The target is a type II toxin-antitoxin system RelE/ParE family toxin: MAPRRRRVVWAKSARQALDDVIGRIAEDSRDAARRVLSQALESASTLTSFAERGRGVPELGDPAIRELFVYSYRLLYEIRNGTVAVIGFVHGARDFDDWWQRSSLKTLLPPLTK

The starting design is a 77-residue minibinder: QDGRIRFVIDLPIIDKDGKEYTAGIFVFVKDGKIDDTAFYLLRDGKVFKVDEEMANDPSFQQAVEEAKEIAKEKLKQ

Predicted structure:
């Protein structure tokens, strides 16, 4: 039996988030930025076969929205029928709150951190 | 401030087999000068690593150099 496979696609906003995160890391280290970029792309590629490997996002109650850690960064993705959509790339809870406000996702909105 | 800036510049690539990609090229700038670059490829909604074969592809190398020139022009503005 063939394993279940999904296309892994990146939302435009997720690509923007990746670009922003990589740029911020590069302010401290260009080598670290390249490593994080490489690992983010590698981790996302595994979701074609292993979409359920990520954890539920603790700020959300939707089991279809999950995350992988890329070093200390959170690669946010949504499991869809036939696809996995990478929807965000953030660092920590504060960056998640900012991302959530911009994304306008309609399901359970956790309380904003102070 | 240290004056660091970054650009992400998208440029078309056609590989040796005629396949079309977009290269997403980071150009990092420090103190008004090009400091470094990083890259990824886009095709059909997918984002890929640049492998060694593509890194050595003349079309890709030309795109990286073009991205640096675009970044230099943006710095003048």
């Amino acid at each position: 039996m063939a394993p279940r496979r999904r296309r892994v696609v990146w939302a435009k906003s997720a690509r923007q988030a990746l670009d922003d995160v990589i740029g911020r890391i590069a302010e401290d280290s260009r080598d670290a930025a390249r490593r994080v970029l490489s690992q983010a792309l590698e981790s996302a590629s595994t979701l074609t076969s292993f979409a359920e490997r990520g954890r539920g996002v603790p700020e959300l109650g939707d089991p279809a929205i999950r995350e992988l850690f890329v070093y200390s960064y959170r690669l946010l993705y949504e499991i869809r029928n036939g696809t996995v959509a990478v929807i965000g790339f953030v660092h920590g809870a504060r960056d998640f709150d900012d991302w959530w406000q911009r994304s306008s996702l309609k399901t359970l909105l956790p309380p904003l951190t102070k | 401030q240290d004056g660091r800036i970054r650009f992400v510049i998208d440029l078309p690539i056609i590989d040796k087999d005629g396949k079309e990609y977009t290269a997403g090229i980071f150009v990092f700038v420090k103190d008004g000068k090009i400091d470094d670059t990083a890259f990824y490829l886009l095709r059909d909604g997918k984002v890929f690593k640049v492998d060694e074969e593509m890194a050595n592809d003349p079309s890709f190398q030309q795109a990286v150099e073009e991205a640096k020139e675009i970044a230099k022009e943006k710095l003048k503005q």

The binder lays four strands across a helical face of the target, running from R15 to E42, and reaches a short target strand at R7 to W10. The site mixes hydrophobic residues (W10, I22, L37, L41) with positive charges (R7, R15, R30, R34) and negative ones (D19, E27, E42).

None of these binders was made or tested, so all structures and binding effects are predictions. Each candidate is compared with the parent sequence, meaning the best design up to that point, and its swaps carry forward only if it scores higher.

The first candidate, R4L/T37I/L42T, brings a large predicted loss in binding. In the parent sequence, binder R4 hydrogen-bonds to the backbone of target E27, T37 makes a backbone hydrogen bond with target R34, and L42 rests against target R15. The variant has no reliable bound structure. Leucine cannot supply the arginine's hydrogen bond and threonine offers less hydrophobic surface than leucine, but no single swap can be blamed.

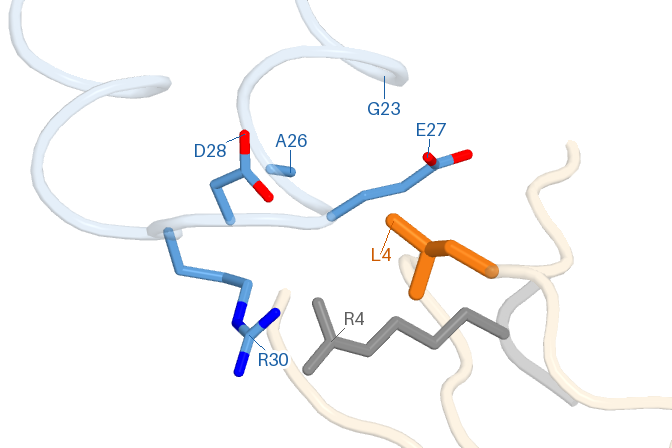
R4L near target E27, with the old side chain in gray, the new one in orange and target residues in blue. Here and below, any dashes link polar atoms that lie close in one sampled model; the text follows the consensus of the predictions, so the two can differ.

V8K scores far above the parent sequence and is carried forward. Binder V8 simply leans on target D19, whereas lysine keeps that contact and adds a salt bridge. It also comes close to the positive target R15, and binder D36 loses some contact with target R30. Giving the aspartate a charged partner apparently outweighs both costs.

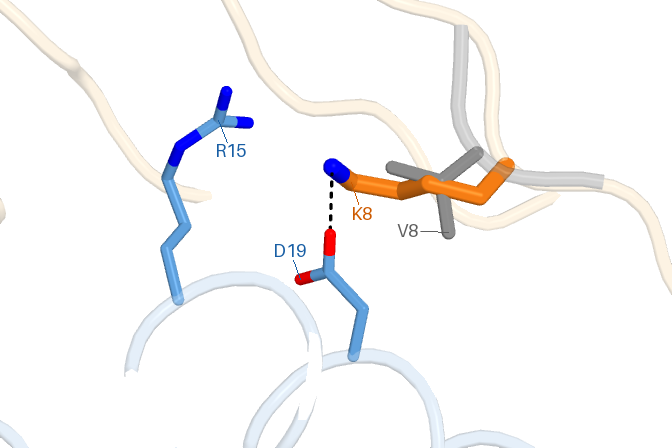
V8K beside target R15 and D19.

With F26W/D35S/G45A, predicted binding is reduced. Binder W26 keeps the phenylalanine's contacts with target D19 and I22 and reaches L37 too. Binder A45 preserves the backbone hydrogen bond to target W10 while adding contact with V9. Binder S35, however, only grazes target R30, where aspartate forms a salt bridge. That lost pair may matter more than the added packing, though the swaps are not separated here.

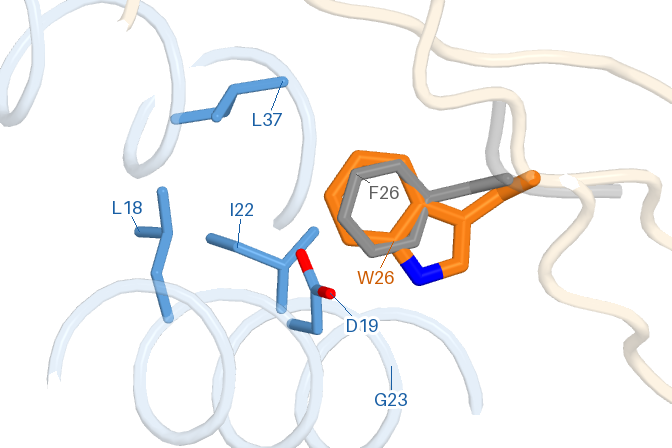
F26W among target D19, I22 and L37.

V47A is expected to be a much weaker binder. On the binder's fourth strand, V47 sits against the hydrophobic target residues W10 and L41. With alanine there, no dependable complex emerges. Since this is a lone swap, the position clearly matters to the prediction, probably because a methyl group is too small to cover the patch.

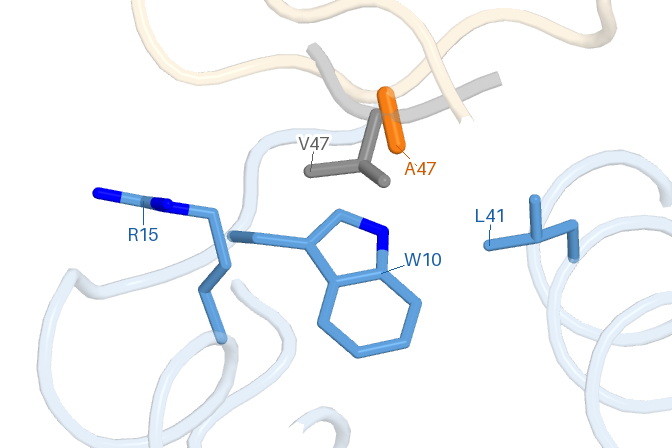
V47A with target W10, R15 and L41.

F28S/K30R/T37W scores far below the parent sequence. Before the swaps, binder F28 lies against target A26 and R30, binder K30 sits near that same arginine, and T37 has its backbone bond to target R34. The variant cannot be placed with confidence. It removes an aromatic ring, retains a like-charge pairing and adds considerable bulk, and the share of each change is unknown.

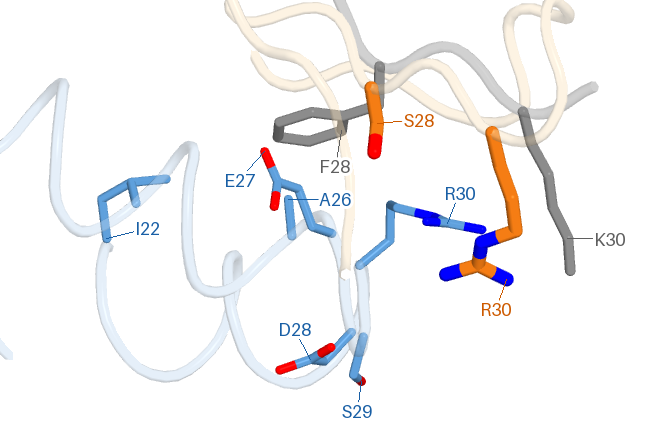
Binder swaps F28S/K30R near target I22, A26 and R30.

K46E gives a predicted gain and joins V8K in the parent sequence. Binder K46 presses against target R7, putting two positive charges together. Glutamate keeps the contact and forms a salt bridge instead. The likely benefit is twofold, since reversing the charge removes a repulsion and creates an attraction in the same place.

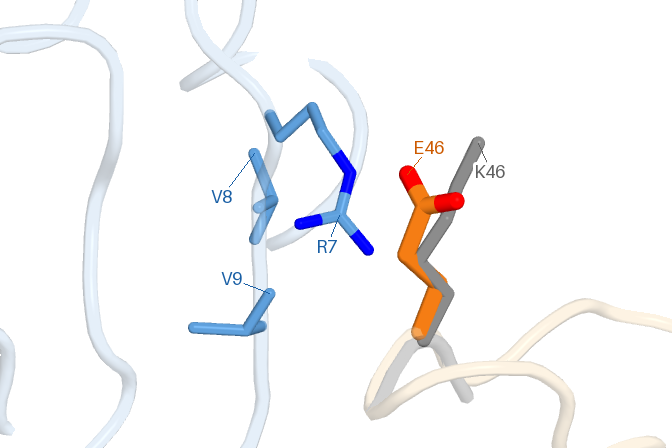
K46E alongside target R7, V8 and V9.

Q1S leaves predicted binding essentially unchanged. Neither glutamine nor serine at the binder's N-terminus makes a lasting contact with the target, so there is little at the interface for the swap to alter.

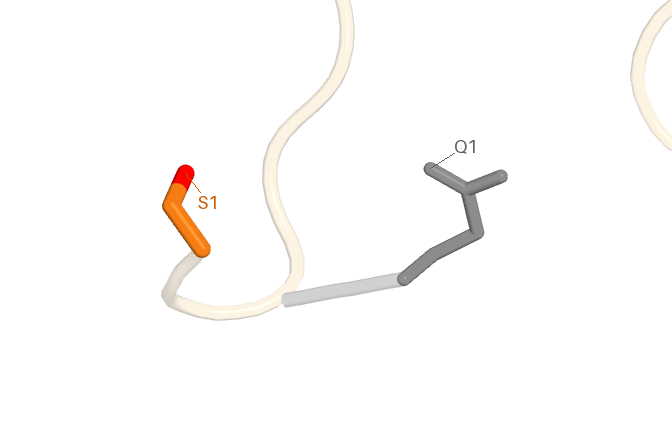
Q1S on the binder, with no target residue close enough to draw.

E46R is expected to be a weaker binder than the parent sequence. Arginine still lies against target R7, but the salt bridge gives way to neighbouring positive charges. Both lysine and arginine score below glutamate at binder position 46, which points to charge as the deciding property.

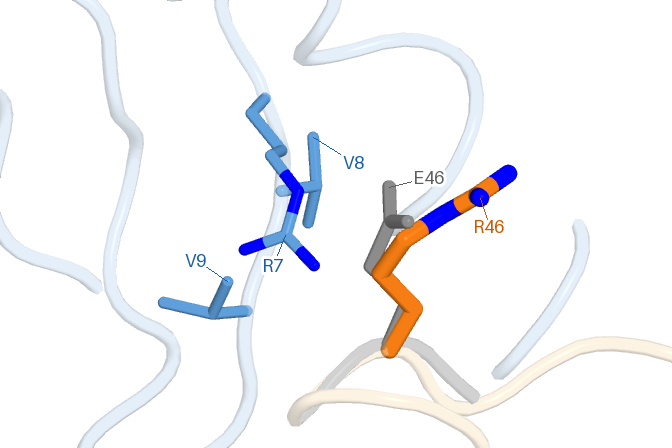
E46R alongside target R7, V8 and V9.

For K8L/Y40A/K49E, the result is a large predicted loss. In the parent sequence, binder K8 and Y40 both engage target D19, through a salt bridge and a hydrogen bond respectively, while binder K49 pairs with target E42. The swaps strip away both of those D19 partners and reverse the charge facing E42. Any of this could contribute, and there is no trustworthy bound model to narrow it down.

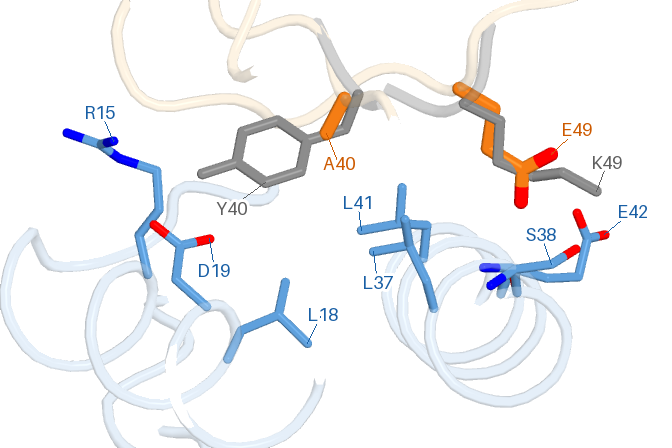
Y40A/K49E with target R15, D19, S38, L41 and E42.

R6Y/V47L/F48V scores about level with the parent sequence and is not kept. Binder Y6 stays against target G23 but lacks the arginine's salt bridge to E27. Binder L47 meets target W10, R15 and L41 just as valine does, and position 48 only brushes target L41 with either side chain. The swaps may each be harmless, or small effects may cancel.

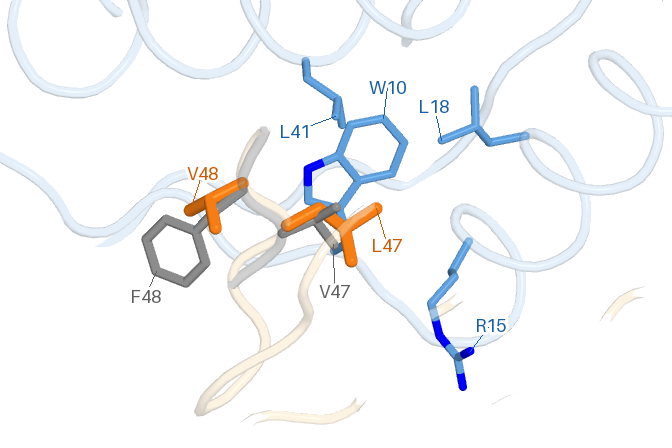
V47L/F48V near target W10, R15 and L41.

Predicted binding is sharply reduced by D35Y/Y40Q/E46D. All three positions make polar contacts in the parent sequence: binder D35 with target R30, Y40 with target D19, and E46 with target R7. The candidate removes a charge, replaces the ring at position 40 and shortens an acidic side chain. It yields no convincing arrangement on the target, leaving the individual effects unresolved.

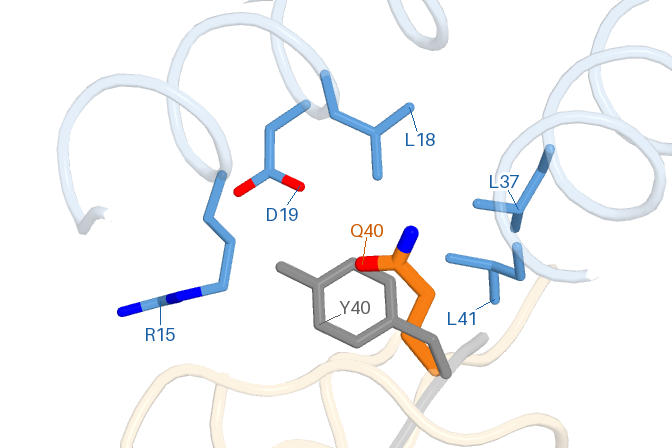
Y40Q among target R15, D19, L37 and L41.

F26L makes no appreciable difference to predicted binding, so F26 stays. The smaller leucine holds on to target I22 but lets go of D19. Meanwhile binder Y40 gains a hydrogen bond to target R15 and contact with L37, which may compensate. An aromatic ring seems optional at position 26 when another hydrophobic side chain covers the isoleucine.

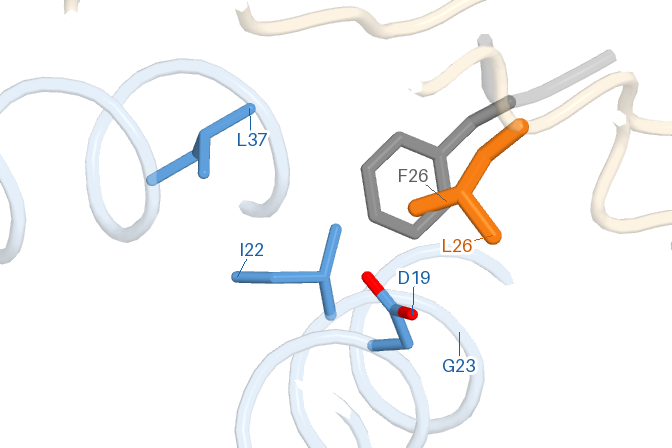
F26L beside target D19, I22 and L37.

On its own, Y40Q scores far below the parent sequence. The tyrosine, on the binder's third strand, both rests on target D19 and hydrogen-bonds to it; with glutamine, the binding geometry becomes uncertain. Glutamine can form hydrogen bonds too, so the ring's reach, rigidity or surface is probably what it fails to replace. This swap could suffice to explain the loss with D35Y/Y40Q/E46D, though the other two are not thereby cleared.

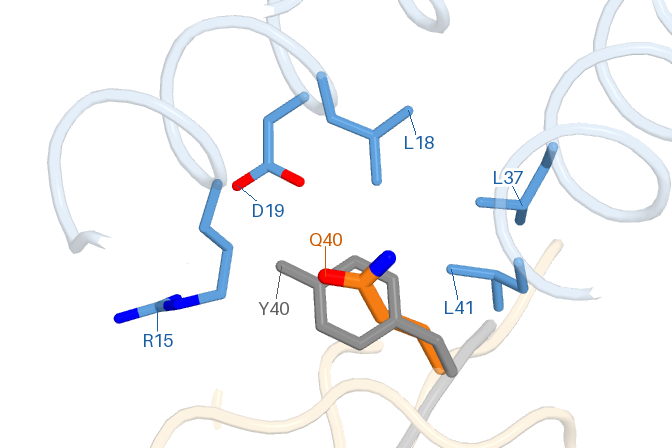
Y40Q with target R15, L18 and D19.

K49E alone produces a large predicted loss. Glutamate preserves the lysine's hydrogen bond to target S38 and its contact with L41, but the salt bridge to target E42 turns into a meeting of two negative charges. Repulsion is the likely cause, and a new salt bridge between binder D36 and target R30 does not make up for it.

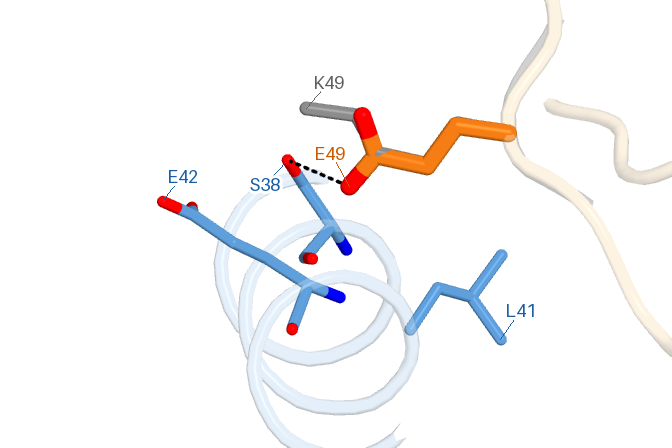
K49E next to target S38, L41 and E42.

With R6A/F39A/V47L, predicted binding is improved, and all three swaps enter the parent sequence. Binder A6 gives up the salt bridge to target E27 and only skims G23 and A26. Position 39 has marginal contact with target L37 either way, and L47 covers target W10 and L41 but no longer R15.

Those direct contacts do not explain the gain. Elsewhere, binder F26 now reaches target L37 and F28 reaches target A33, so the smaller side chains may let the sheet settle more snugly. No one swap can take the credit.

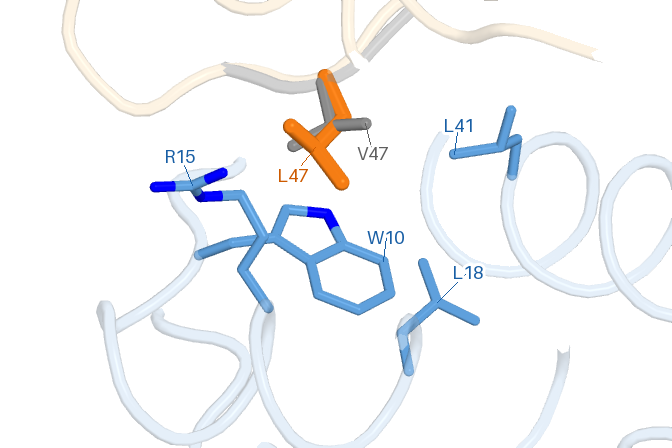
V47L among target W10, R15, L18 and L41.

A38E/G45I/L47Y is expected to bind much more weakly. Locally it looks reasonable: binder E38 turns a simple contact with target R34 into a salt bridge, I45 adds target V9 while keeping the backbone bond to W10, and Y47 touches target R15 as well as W10 and L41. Yet binder Y40, while gaining target L37, no longer lies against R15 and D19, and binder K49 loses its hydrogen bond to target S38. The combined bulk may be displacing more valuable contacts.

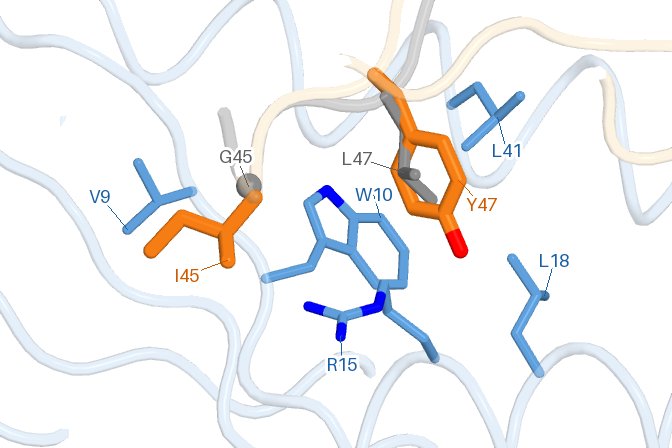
G45I/L47Y near target V9, W10, R15 and L41.

L47M scores about the same as the parent sequence, which keeps its leucine. Methionine covers target W10 and L41 and also reaches R15. A flexible hydrophobic side chain of similar size appears to serve this patch equally well.

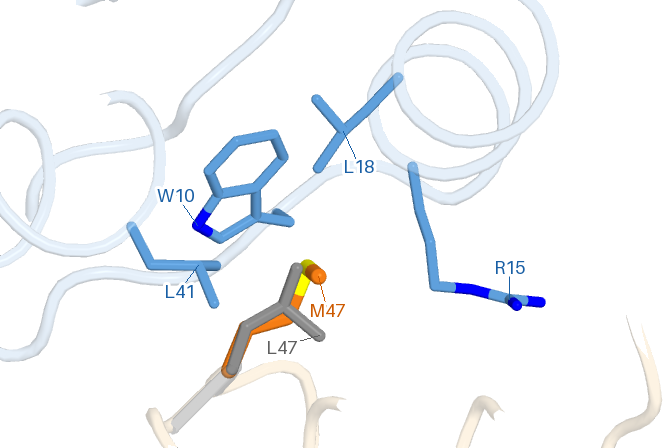
L47M with target W10, R15 and L41.

Predicted binding is effectively unchanged by K49V, and lysine is retained. In the current parent sequence, binder K49 hydrogen-bonds to target S38 and touches L41, without the earlier salt bridge to E42. Valine keeps only the L41 contact. Read alongside K49E, this suggests that avoiding a negative charge here matters more than supplying a positive one.

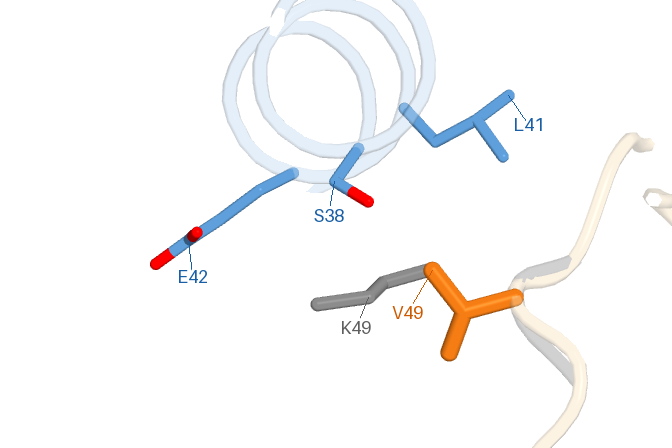
K49V next to target S38, L41 and E42.

T37V brings neither a clear predicted gain nor a loss, and is not adopted. The hydrogen bond from binder position 37 to target R34 runs through the backbone and survives the swap. Valine is close to threonine in shape, and the hydroxyl appears dispensable.

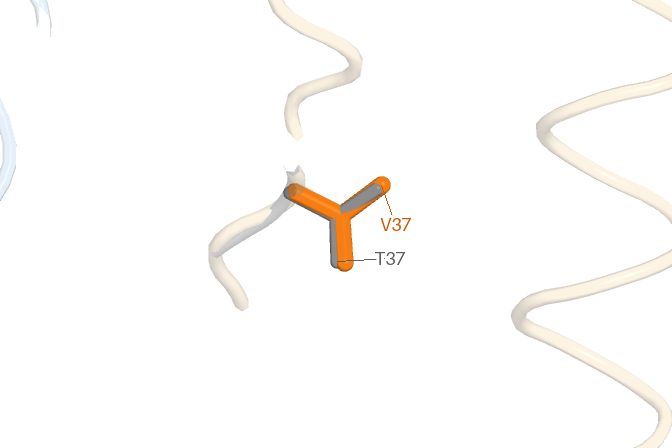
T37V on the binder, with no target residue close enough to draw.

The best design of the series carries R6A/V8K/F39A/K46E/V47L and scores far above the start, with a confidently predicted interface: QDGRIAFKIDLPIIDKDGKEYTAGIFVFVKDGKIDDTAAYLLRDGELFKVDEEMANDPSFQQAVEEAKEIAKEKLKQ

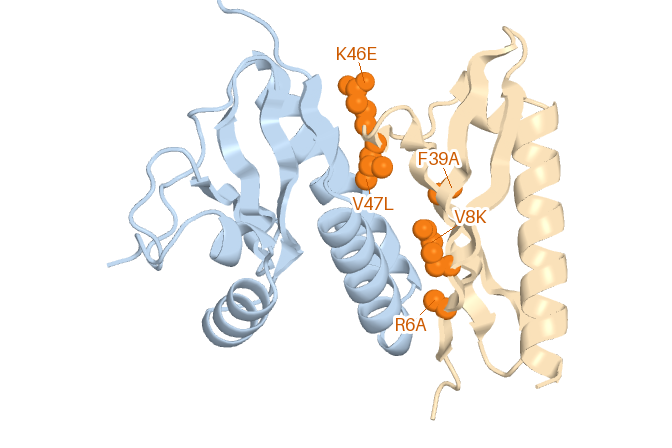
The whole final complex, with the target in pale blue, the binder in pale orange and the side chains of R6A/V8K/F39A/K46E/V47L as orange spheres.

Against this target, the predictions favor a binder with tyrosine at position 40, engaging target R15 and D19, and a medium-sized hydrophobic residue at 47, covering target W10 and L41. Valine, leucine and methionine all suit that patch. Phenylalanine or leucine at binder position 26 covers target I22, while F28 extends the packing to target A26 and A33. Alanines at binder positions 6 and 39 are favored in combination with L47.

Around that packing, the predictions reward matched charges, above all lysine at binder position 8 for target D19, followed by glutamate at 46 for target R7. The best design also keeps binder D10, D35 and D36 opposite target R15, R30 and R34, along with backbone hydrogen bonds at binder positions 37, 44 and 45, although their separate contributions are unknown.

The choices predicted to weaken binding are a positive charge at binder position 46, a negative one at 49, glutamine at 40 and alanine at 47. Enlarging positions 38, 45 and 47 together is also disfavored, even though it adds contacts at those positions.